User: What surface does this 65-residue minibinder cover on the UPF0102 protein EDC23_1882, from Pseudomonadota?

Target: MWAGLGRKQRGSRAEQLARRYLEQQGLRFEQANFRCRRGEIDLIMRDKDTLVFVEVRYRNNSRYGSAAETVDRHKQKKLITTALFYLQNKPQLTRLASRFDVVAITGDSDSPHIDWHPNAIQAQDLTS

Starting binder: SEPEYRAAMLQLMLRVLLIHLGEHPGDPRFPSKFSRAIDAYHEAIRRGATLDELRAALQRILAEQ

Structure prediction before any mutation:
């Protein structure tokens, strides 16, 4: 399945898998593919009173999970900026805690392996 | 703990920036203030600064014209 798909189609399929996985873990879907001039967010979910911004990644040739937990500094800045613009026009949501998760998807599309990393986007790649 | 500390610092930065955007919509200096705020956040994490120290640094950046 992955081998026959272009980059955009693999990304959309991975997002669908991540959403379904997180819903099975008890999170509620809020929005997908929020975009503004400053960036985009793949998934926005709700974990009780916490708003969860999710970065979805897929790899078709990797068996390790630790590298999938890392989001580079440039991407982190874009995600934080985009989350701010998302919240700016939604005053009911600004009272919630926010967090940034990574969902890493590996393996064949008919047998995917899903690694969920809560709070994976922190300052560790930004020279902290 | 270190993960809880980092989460609290991130949450503080987000809250301070959101308040500024609501009080000063269209601030023409916000892109520069935002970049400097992100840098201040990372420096504060690196030094182990307190939440109050980060808040003060962010407020100084946001108060600049």
């Amino acid at each position: 399945m992955w081998a026959g798909l272009g980059r955009k189609q693999r990304g959309s399929r991975a997002e669908q898998l991540a959403r379904r996985y997180l819903e099975q873990q008890g999170l509620r879907f809020e929005q997908a593919n929020f975009r503004c001039r400053r960036g985009e967010i793949d998934l926005i979910m709700r974990d009780k009173d916490t708003l969860v911004f999710v970065e979805v990644r897929y790899r078709n040739n990797s068996r390790y999970g630790s590298a999938a937990e890392t989001v580079d500094r440039h991407k982190q800045k874009k995600l934080i900026t985009t989350a701010l613009f998302y919240l700016q026009n939604k005053p009911q949501l600004t009272r919630l805690a926010s967090r940034f998760d990574v969902v890493a998807i590996t393996g064949d599309s008919d047998s995917p392996h899903i690694d969920w990393h809560p709070n994976a986007i922190q300052a560790q790649d930004l020279t902290s | 703990s270190e993960p809880e500390y980092r989460a609290a610092m991130l949450q503080l930065m987000l809250r301070v920036l959101l308040i500024h955007l609501g009080e000063h919509p269209g601030d023409p200096r916000f892109p520069s203030k935002f970049s400097r705020a992100i840098d201040a956040y990372h420096e504060a994490i690196r030094r182990g600064a307190t939440l109050d120290e980060l808040r003060a640094a962010l407020q100084r950046i946001l108060a600049e014209q």

Reply: It covers a mostly helical patch, with neighbouring strand and loop residues. All structures and binding effects here are computed, not measured. The starting binder is the first running best.

User: Does the variant with R6Q and L14A bind more tightly than the start?

Reply: No, predicted binding is weaker. Both mutations lie in the binder's first helix, but neither design has a reliable pose, so contacts cannot explain the drop.

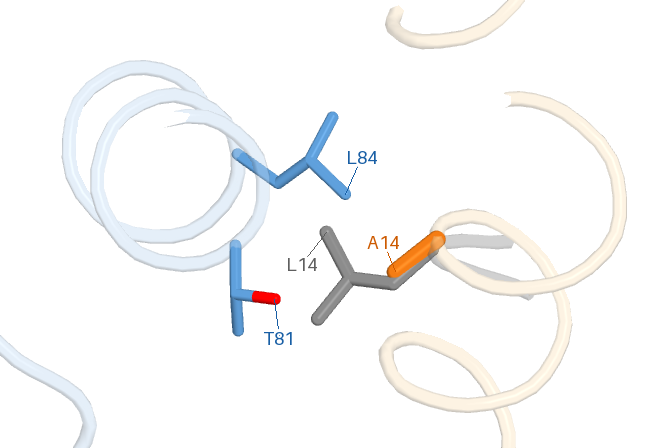
L14A near target Thr81 and Leu84, with the old binder overlaid on the new pose (old side chain gray, new orange, target blue). Each close-up shows one of several predicted models, with close polar atoms joined by dashes; the discussion ignores those that don't recur across predictions.

User: Would L14M bind better or worse?

Reply: Far better, by prediction. The binder now takes a definite pose, with its Met14 against target Leu84 and Phe100. Methionine's longer, flexible chain may reach this hydrophobic patch better than branched leucine. This variant becomes the running best.

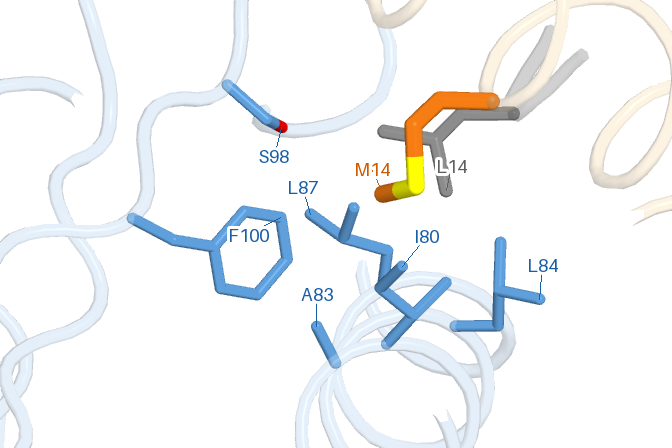
L14M among target Ala83, Leu84, Ser98 and Phe100.

User: Up, down or flat: what does L21Y do to binding?

Reply: Flat, as modelled. In the first helix, Leu21 grazes target Leu84 and Gln88, while tyrosine rests against Gln88. Binder Met14 gains target Ser98 and binder Phe34 loses target Thr81, perhaps an even trade. Leucine stays.

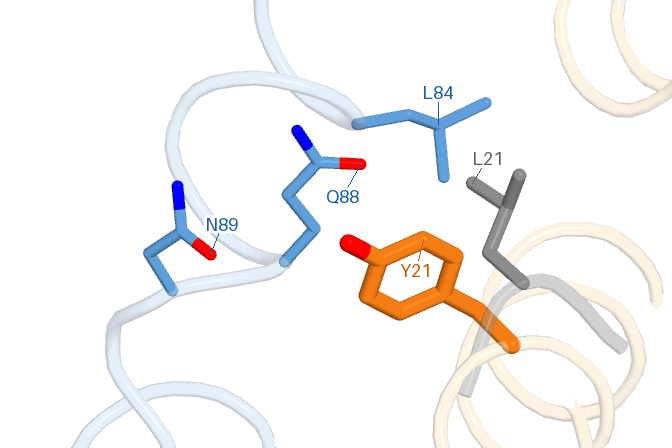
L21Y beside target Leu84, Gln88 and Asn89.

User: How does L18A change affinity?

Reply: It is predicted to lower it sharply. First-helix Leu18 touches target Leu84 and Leu87, whereas alanine reaches only Leu87. Binder Gln11, Arg15 and Ser35 also lose hydrogen bonds to the target, suggesting that the missing bulk loosens the wider interface.

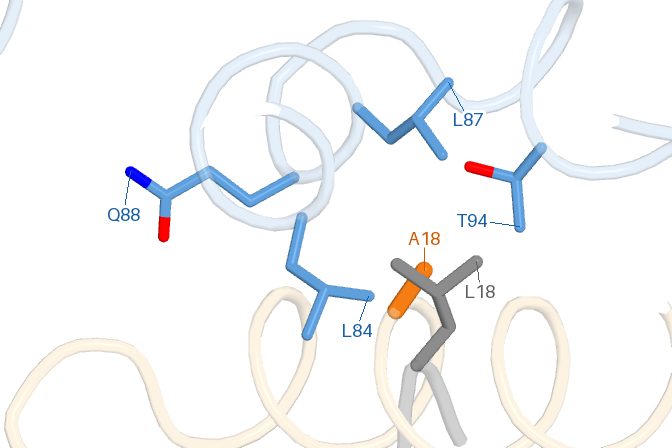
L18A near target Leu84, Leu87 and Thr94.

User: Is binding lower or higher after I38L?

Reply: Neither; computed binding is about the same. In the second helix, Ile38 lies against target Lys77 and Ile80. Leucine keeps only Lys77, and binder Met14 loses target Phe100, yet a similar hydrophobic chain apparently suffices. Isoleucine stays.

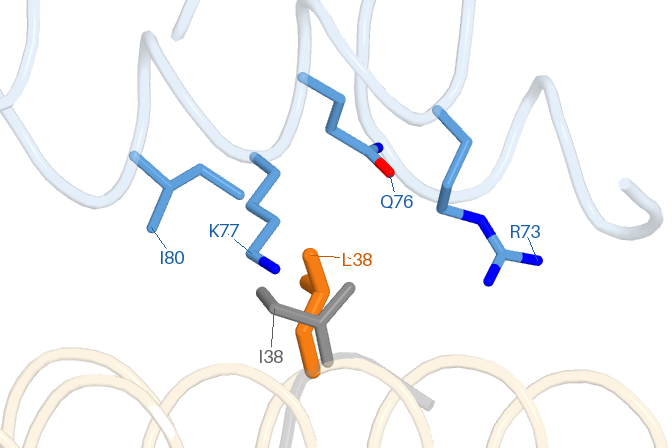
I38L beside target Lys77 and Ile80.

User: Is it true that L10A leaves binding unaffected?

Reply: No, predicted binding drops steeply. First-helix Leu10 sits against target Phe100 and Gln122, and with alanine the binder cannot be placed reliably. A methyl group is probably too small to cover the aromatic ring.

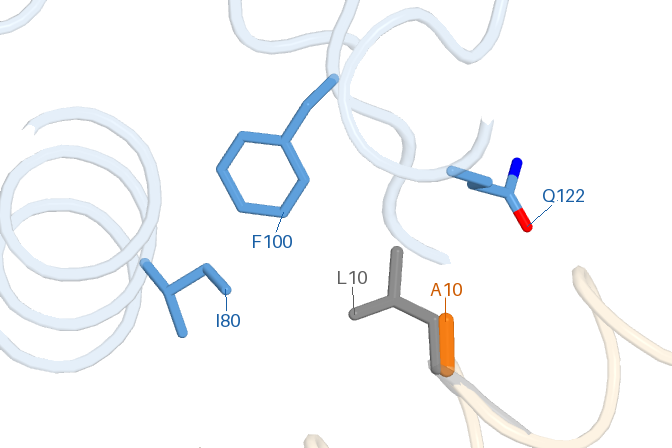
L10A overlaid on the earlier pose, near target Phe100 and Gln122.

User: Does L17W bind more tightly than the running best?

Reply: No, it is expected to bind far more weakly. First-helix Leu17 meets target Leu84, while the tryptophan variant has no dependable pose. Its large ring may not fit between the helices.

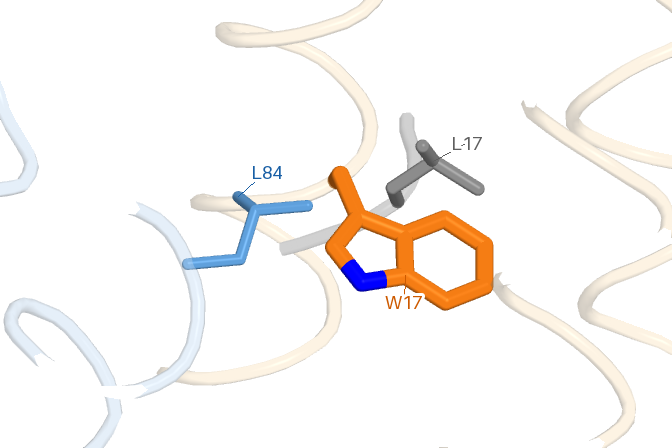
L17W beside target Leu84.

User: Would A7S with Q11L bind better or worse?

Reply: Far worse, by prediction. In the first helix, Ala7 brushes target Gln122, and serine also brushes target Asn119. Binder Gln11 contacts target Ala97 and Ser98, hydrogen bonding to the latter's backbone, while leucine only grazes Ala97. Losing that polar partner is a plausible cause, though the mutations are not separated.

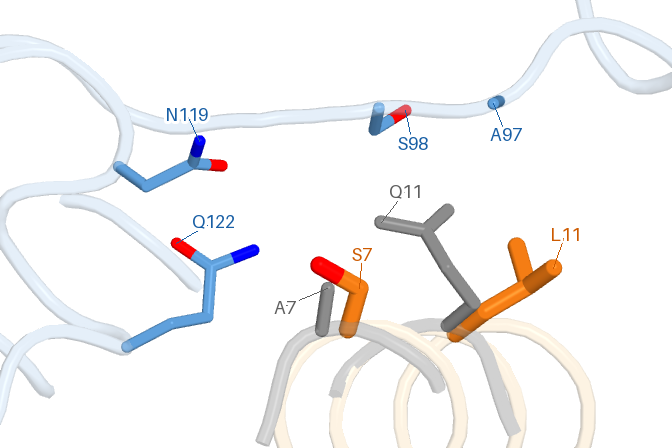
Q11L and A7S near target Ala97, Ser98, Asn119 and Gln122.

User: Up, down or flat for R6K with Y41S?

Reply: Down, as modelled. First-helix Arg6 hydrogen bonds to the backbone of target Gln122, whereas lysine just leans on Gln122 and Leu126. In the second helix, Tyr41 skims target Gln122, and serine makes no lasting contact. Either loss could contribute.

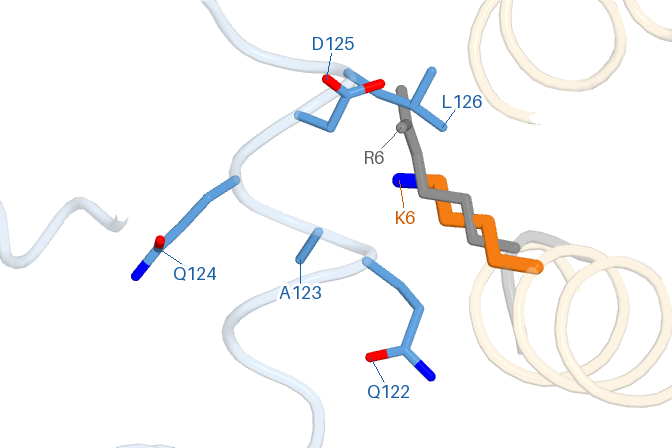
R6K near target Gln122 and Leu126.

User: How do I38V and H42D together change affinity?

Reply: They are predicted to lower it greatly. In the second helix, Val38 keeps target Lys77 but loses Ile80. Binder His42 rests on target Arg73 and hydrogen bonds to Gln76; aspartate instead forms a salt bridge with Arg73. Binder Tyr41 and Ile45 gain target Ala123, but the new contacts apparently cannot replace the old.

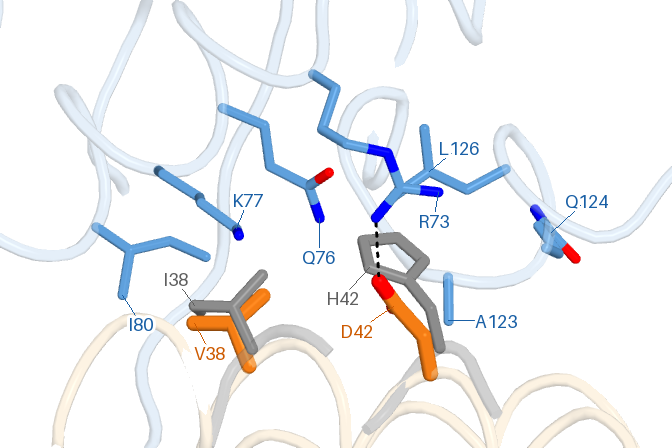
H42D and I38V near target Arg73, Gln76, Lys77 and Ile80.

User: Is binding lower or higher after L17I?

Reply: Much lower, as computed. Both side chains touch target Leu84, and binder Met14 even gains target Ser98, so the contacts do not explain it. Isoleucine's branching next to the backbone may suit this helical site poorly.

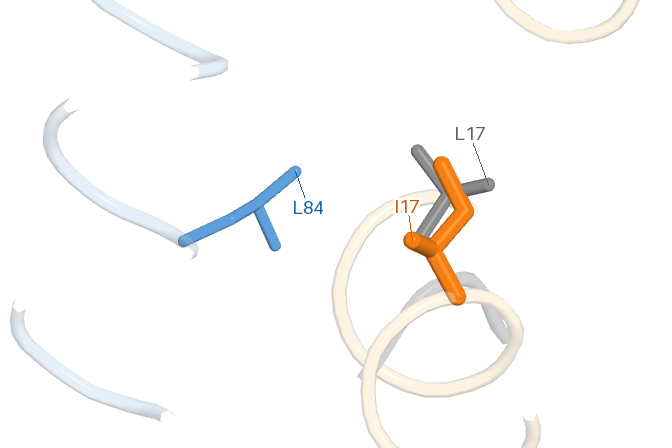
L17I beside target Leu84.

User: Is it true that R6S with I38M leaves binding unaffected?

Reply: Yes, predicted binding is essentially unchanged. Binder Ser6 touches target Gln122 without arginine's hydrogen bond. Binder Met38 keeps target Lys77 and Ile80 and adds Gln76, while binder Leu10 gains target Ile80. Gains and losses may cancel, and neither mutation is kept.

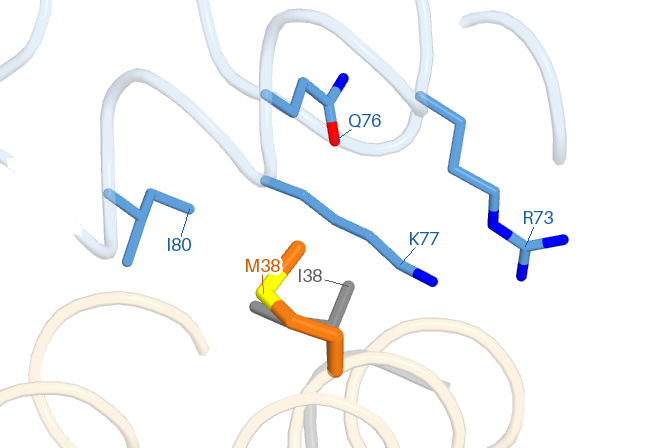
I38M beside target Gln76, Lys77 and Ile80.

User: Does L18A with G22I bind more tightly than the running best?

Reply: Yes, it is predicted to. First-helix Gly22 has no stable contact, but isoleucine reaches target Gln88 and Pro91. Binder Ala18 again keeps target Leu87 and loses Leu84. Binder Met14 gains target Ser98, while binder Ser35 and His42 lose hydrogen bonds.

Since L18A alone fares far worse, the benefit points to Ile22, whose bulk may support the helix one turn further along. Both mutations join L14M in the running best.

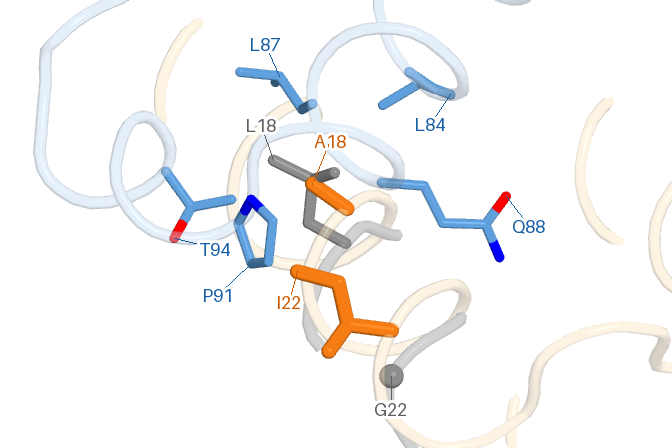
L18A and G22I near target Leu84, Leu87, Gln88 and Pro91.

User: Would P3E bind better or worse?

Reply: Neither; it is modelled as about the same. At the start of the first helix, Pro3 grazes target Gln122 and glutamate grazes target Asn119. The position seems peripheral, and proline stays.

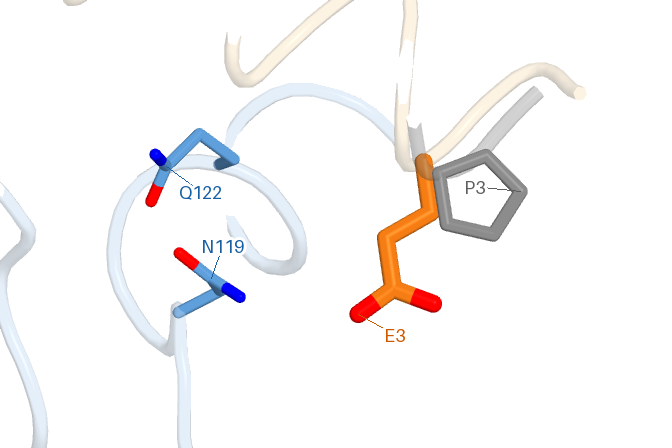
P3E near target Asn119 and Gln122.

User: Up, down or flat for R6A?

Reply: Flat, by prediction. In this running best, Arg6 lies against target Leu126, while alanine meets target Gln122. The long, charged chain appears dispensable, but the mutation is not carried forward.

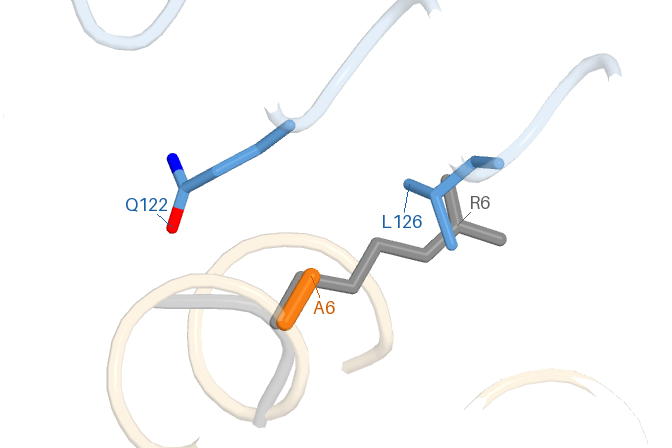
R6A near target Gln122 and Leu126.

User: How does M14Q change affinity?

Reply: It is expected to lower it severely. Binder Met14 nestles against target Leu84, Ser98 and Phe100, and glutamine leaves the pose uncertain. The two are similar in length, so the likely cost is burying a polar amide among hydrophobic groups.

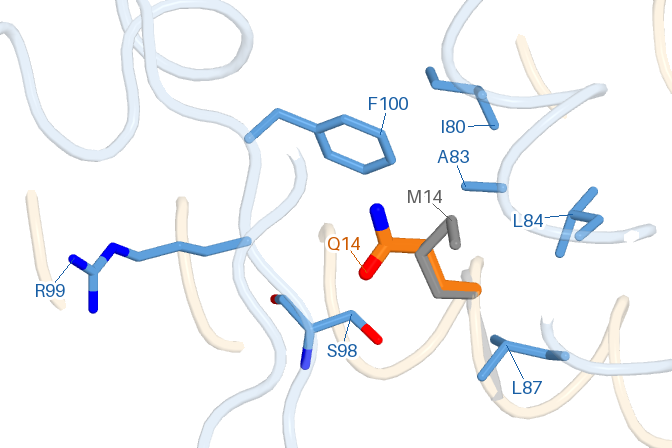
M14Q overlaid on the earlier pose, near target Leu84, Ser98 and Phe100.

User: Is binding lower or higher after I22S with I38D?

Reply: Lower, as computed. Binder Ser22 gives up target Gln88 and Pro91. Binder Asp38 keeps target Lys77 but trades Ile80 for a salt bridge with Arg73. Binder Asp39 also pairs with that arginine, and binder Arg15 bonds to the backbone of target Arg95, but binder Leu21 loses target Phe85 and a backbone hydrogen bond to Gln88. The polar gains seem not to repay the lost packing, though neither mutation can be blamed alone.

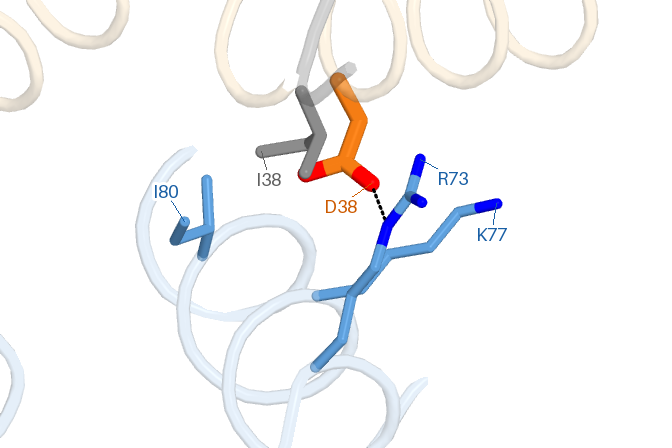
I38D near target Arg73, Lys77 and Ile80.

User: Is it true that F34D leaves binding unaffected?

Reply: No, predicted binding falls drastically. Second-helix Phe34 spans target Lys77, Ile80, Thr81 and Leu84, and aspartate yields no trustworthy pose. A small, charged group probably cannot cover this largely nonpolar face.

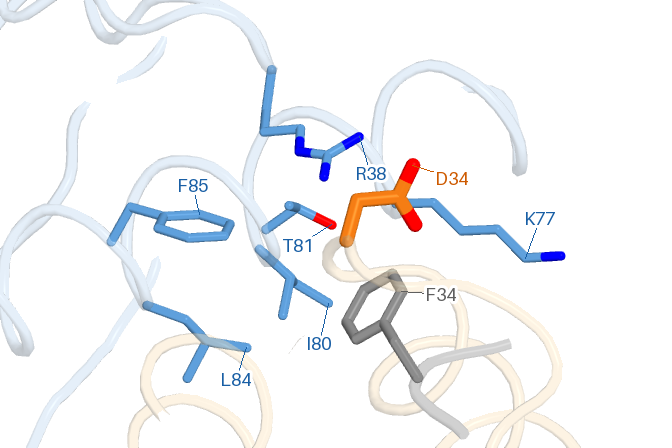
F34D overlaid on the earlier pose, near target Lys77, Ile80, Thr81 and Leu84.

User: Does Q11T bind more tightly than the running best?

Reply: Yes, modelled binding is tighter. In this background, binder Gln11 touches only target Ala97. Threonine keeps that contact and hydrogen bonds to the backbone of target Ser98. Binder Arg15 gains a hydrogen bond to the backbone of target Arg95, and binder His42 regains its bond to target Gln76. The shorter polar chain may seat the helix better against the strand. Q11T joins the running best.

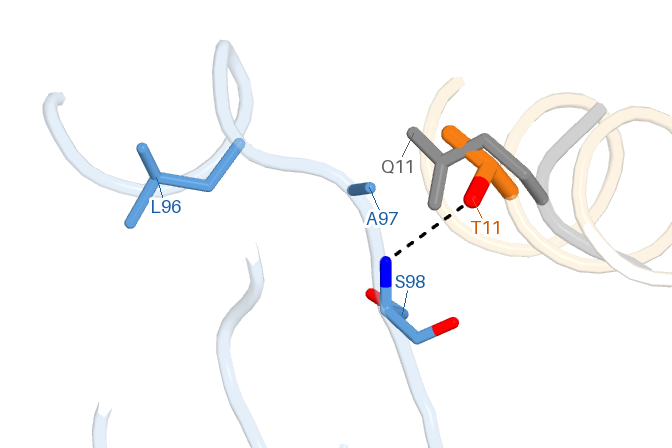
Q11T beside target Leu96, Ala97 and Ser98.

User: Which design is best overall?

Reply: The one carrying Q11T, L14M, A18 from L18A, and G22I. It has a confidently modelled interface and is predicted to bind far better than the start.

Its sequence: SEPEYRAAMLTLMMRVLAIHLIEHPGDPRFPSKFSRAIDAYHEAIRRGATLDELRAALQRILAEQ

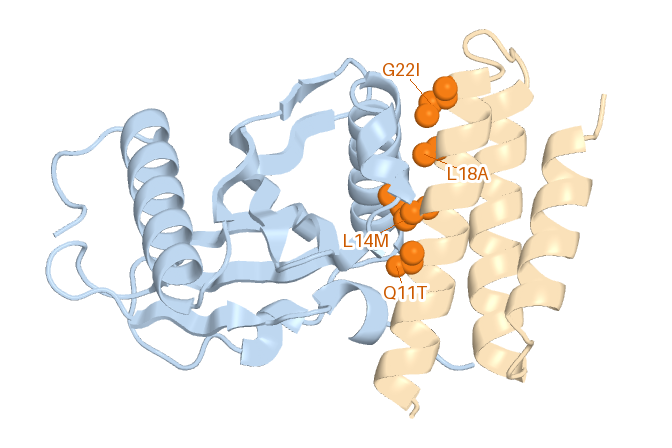
The final complex, with the target pale blue, the binder pale orange and side chains that differ from the start as orange spheres.

User: What does this target want from a binder?

Reply: The predictions favor a closely fitted hydrophobic face over target Ile80, Leu84 and Phe100. On the binder, that means Leu10, flexible Met14, Leu17 and aromatic Phe34. They also favor threonine at binder position 11, bonding to the target's strand backbone, and isoleucine at 22, reaching target Gln88 and Pro91. Binder position 38 accepts isoleucine, leucine or methionine, and nearby His42 seems worth keeping. Positions 3 and 6 look more forgiving, and 21 tolerates tyrosine.

The predictions disfavor shrinking binder position 10, placing polar or charged groups at 14 or 34, using tryptophan or isoleucine at 17, and trimming 18 without added bulk at 22. Variants that trade packing for salt bridges to target Arg73 are also predicted to bind more weakly.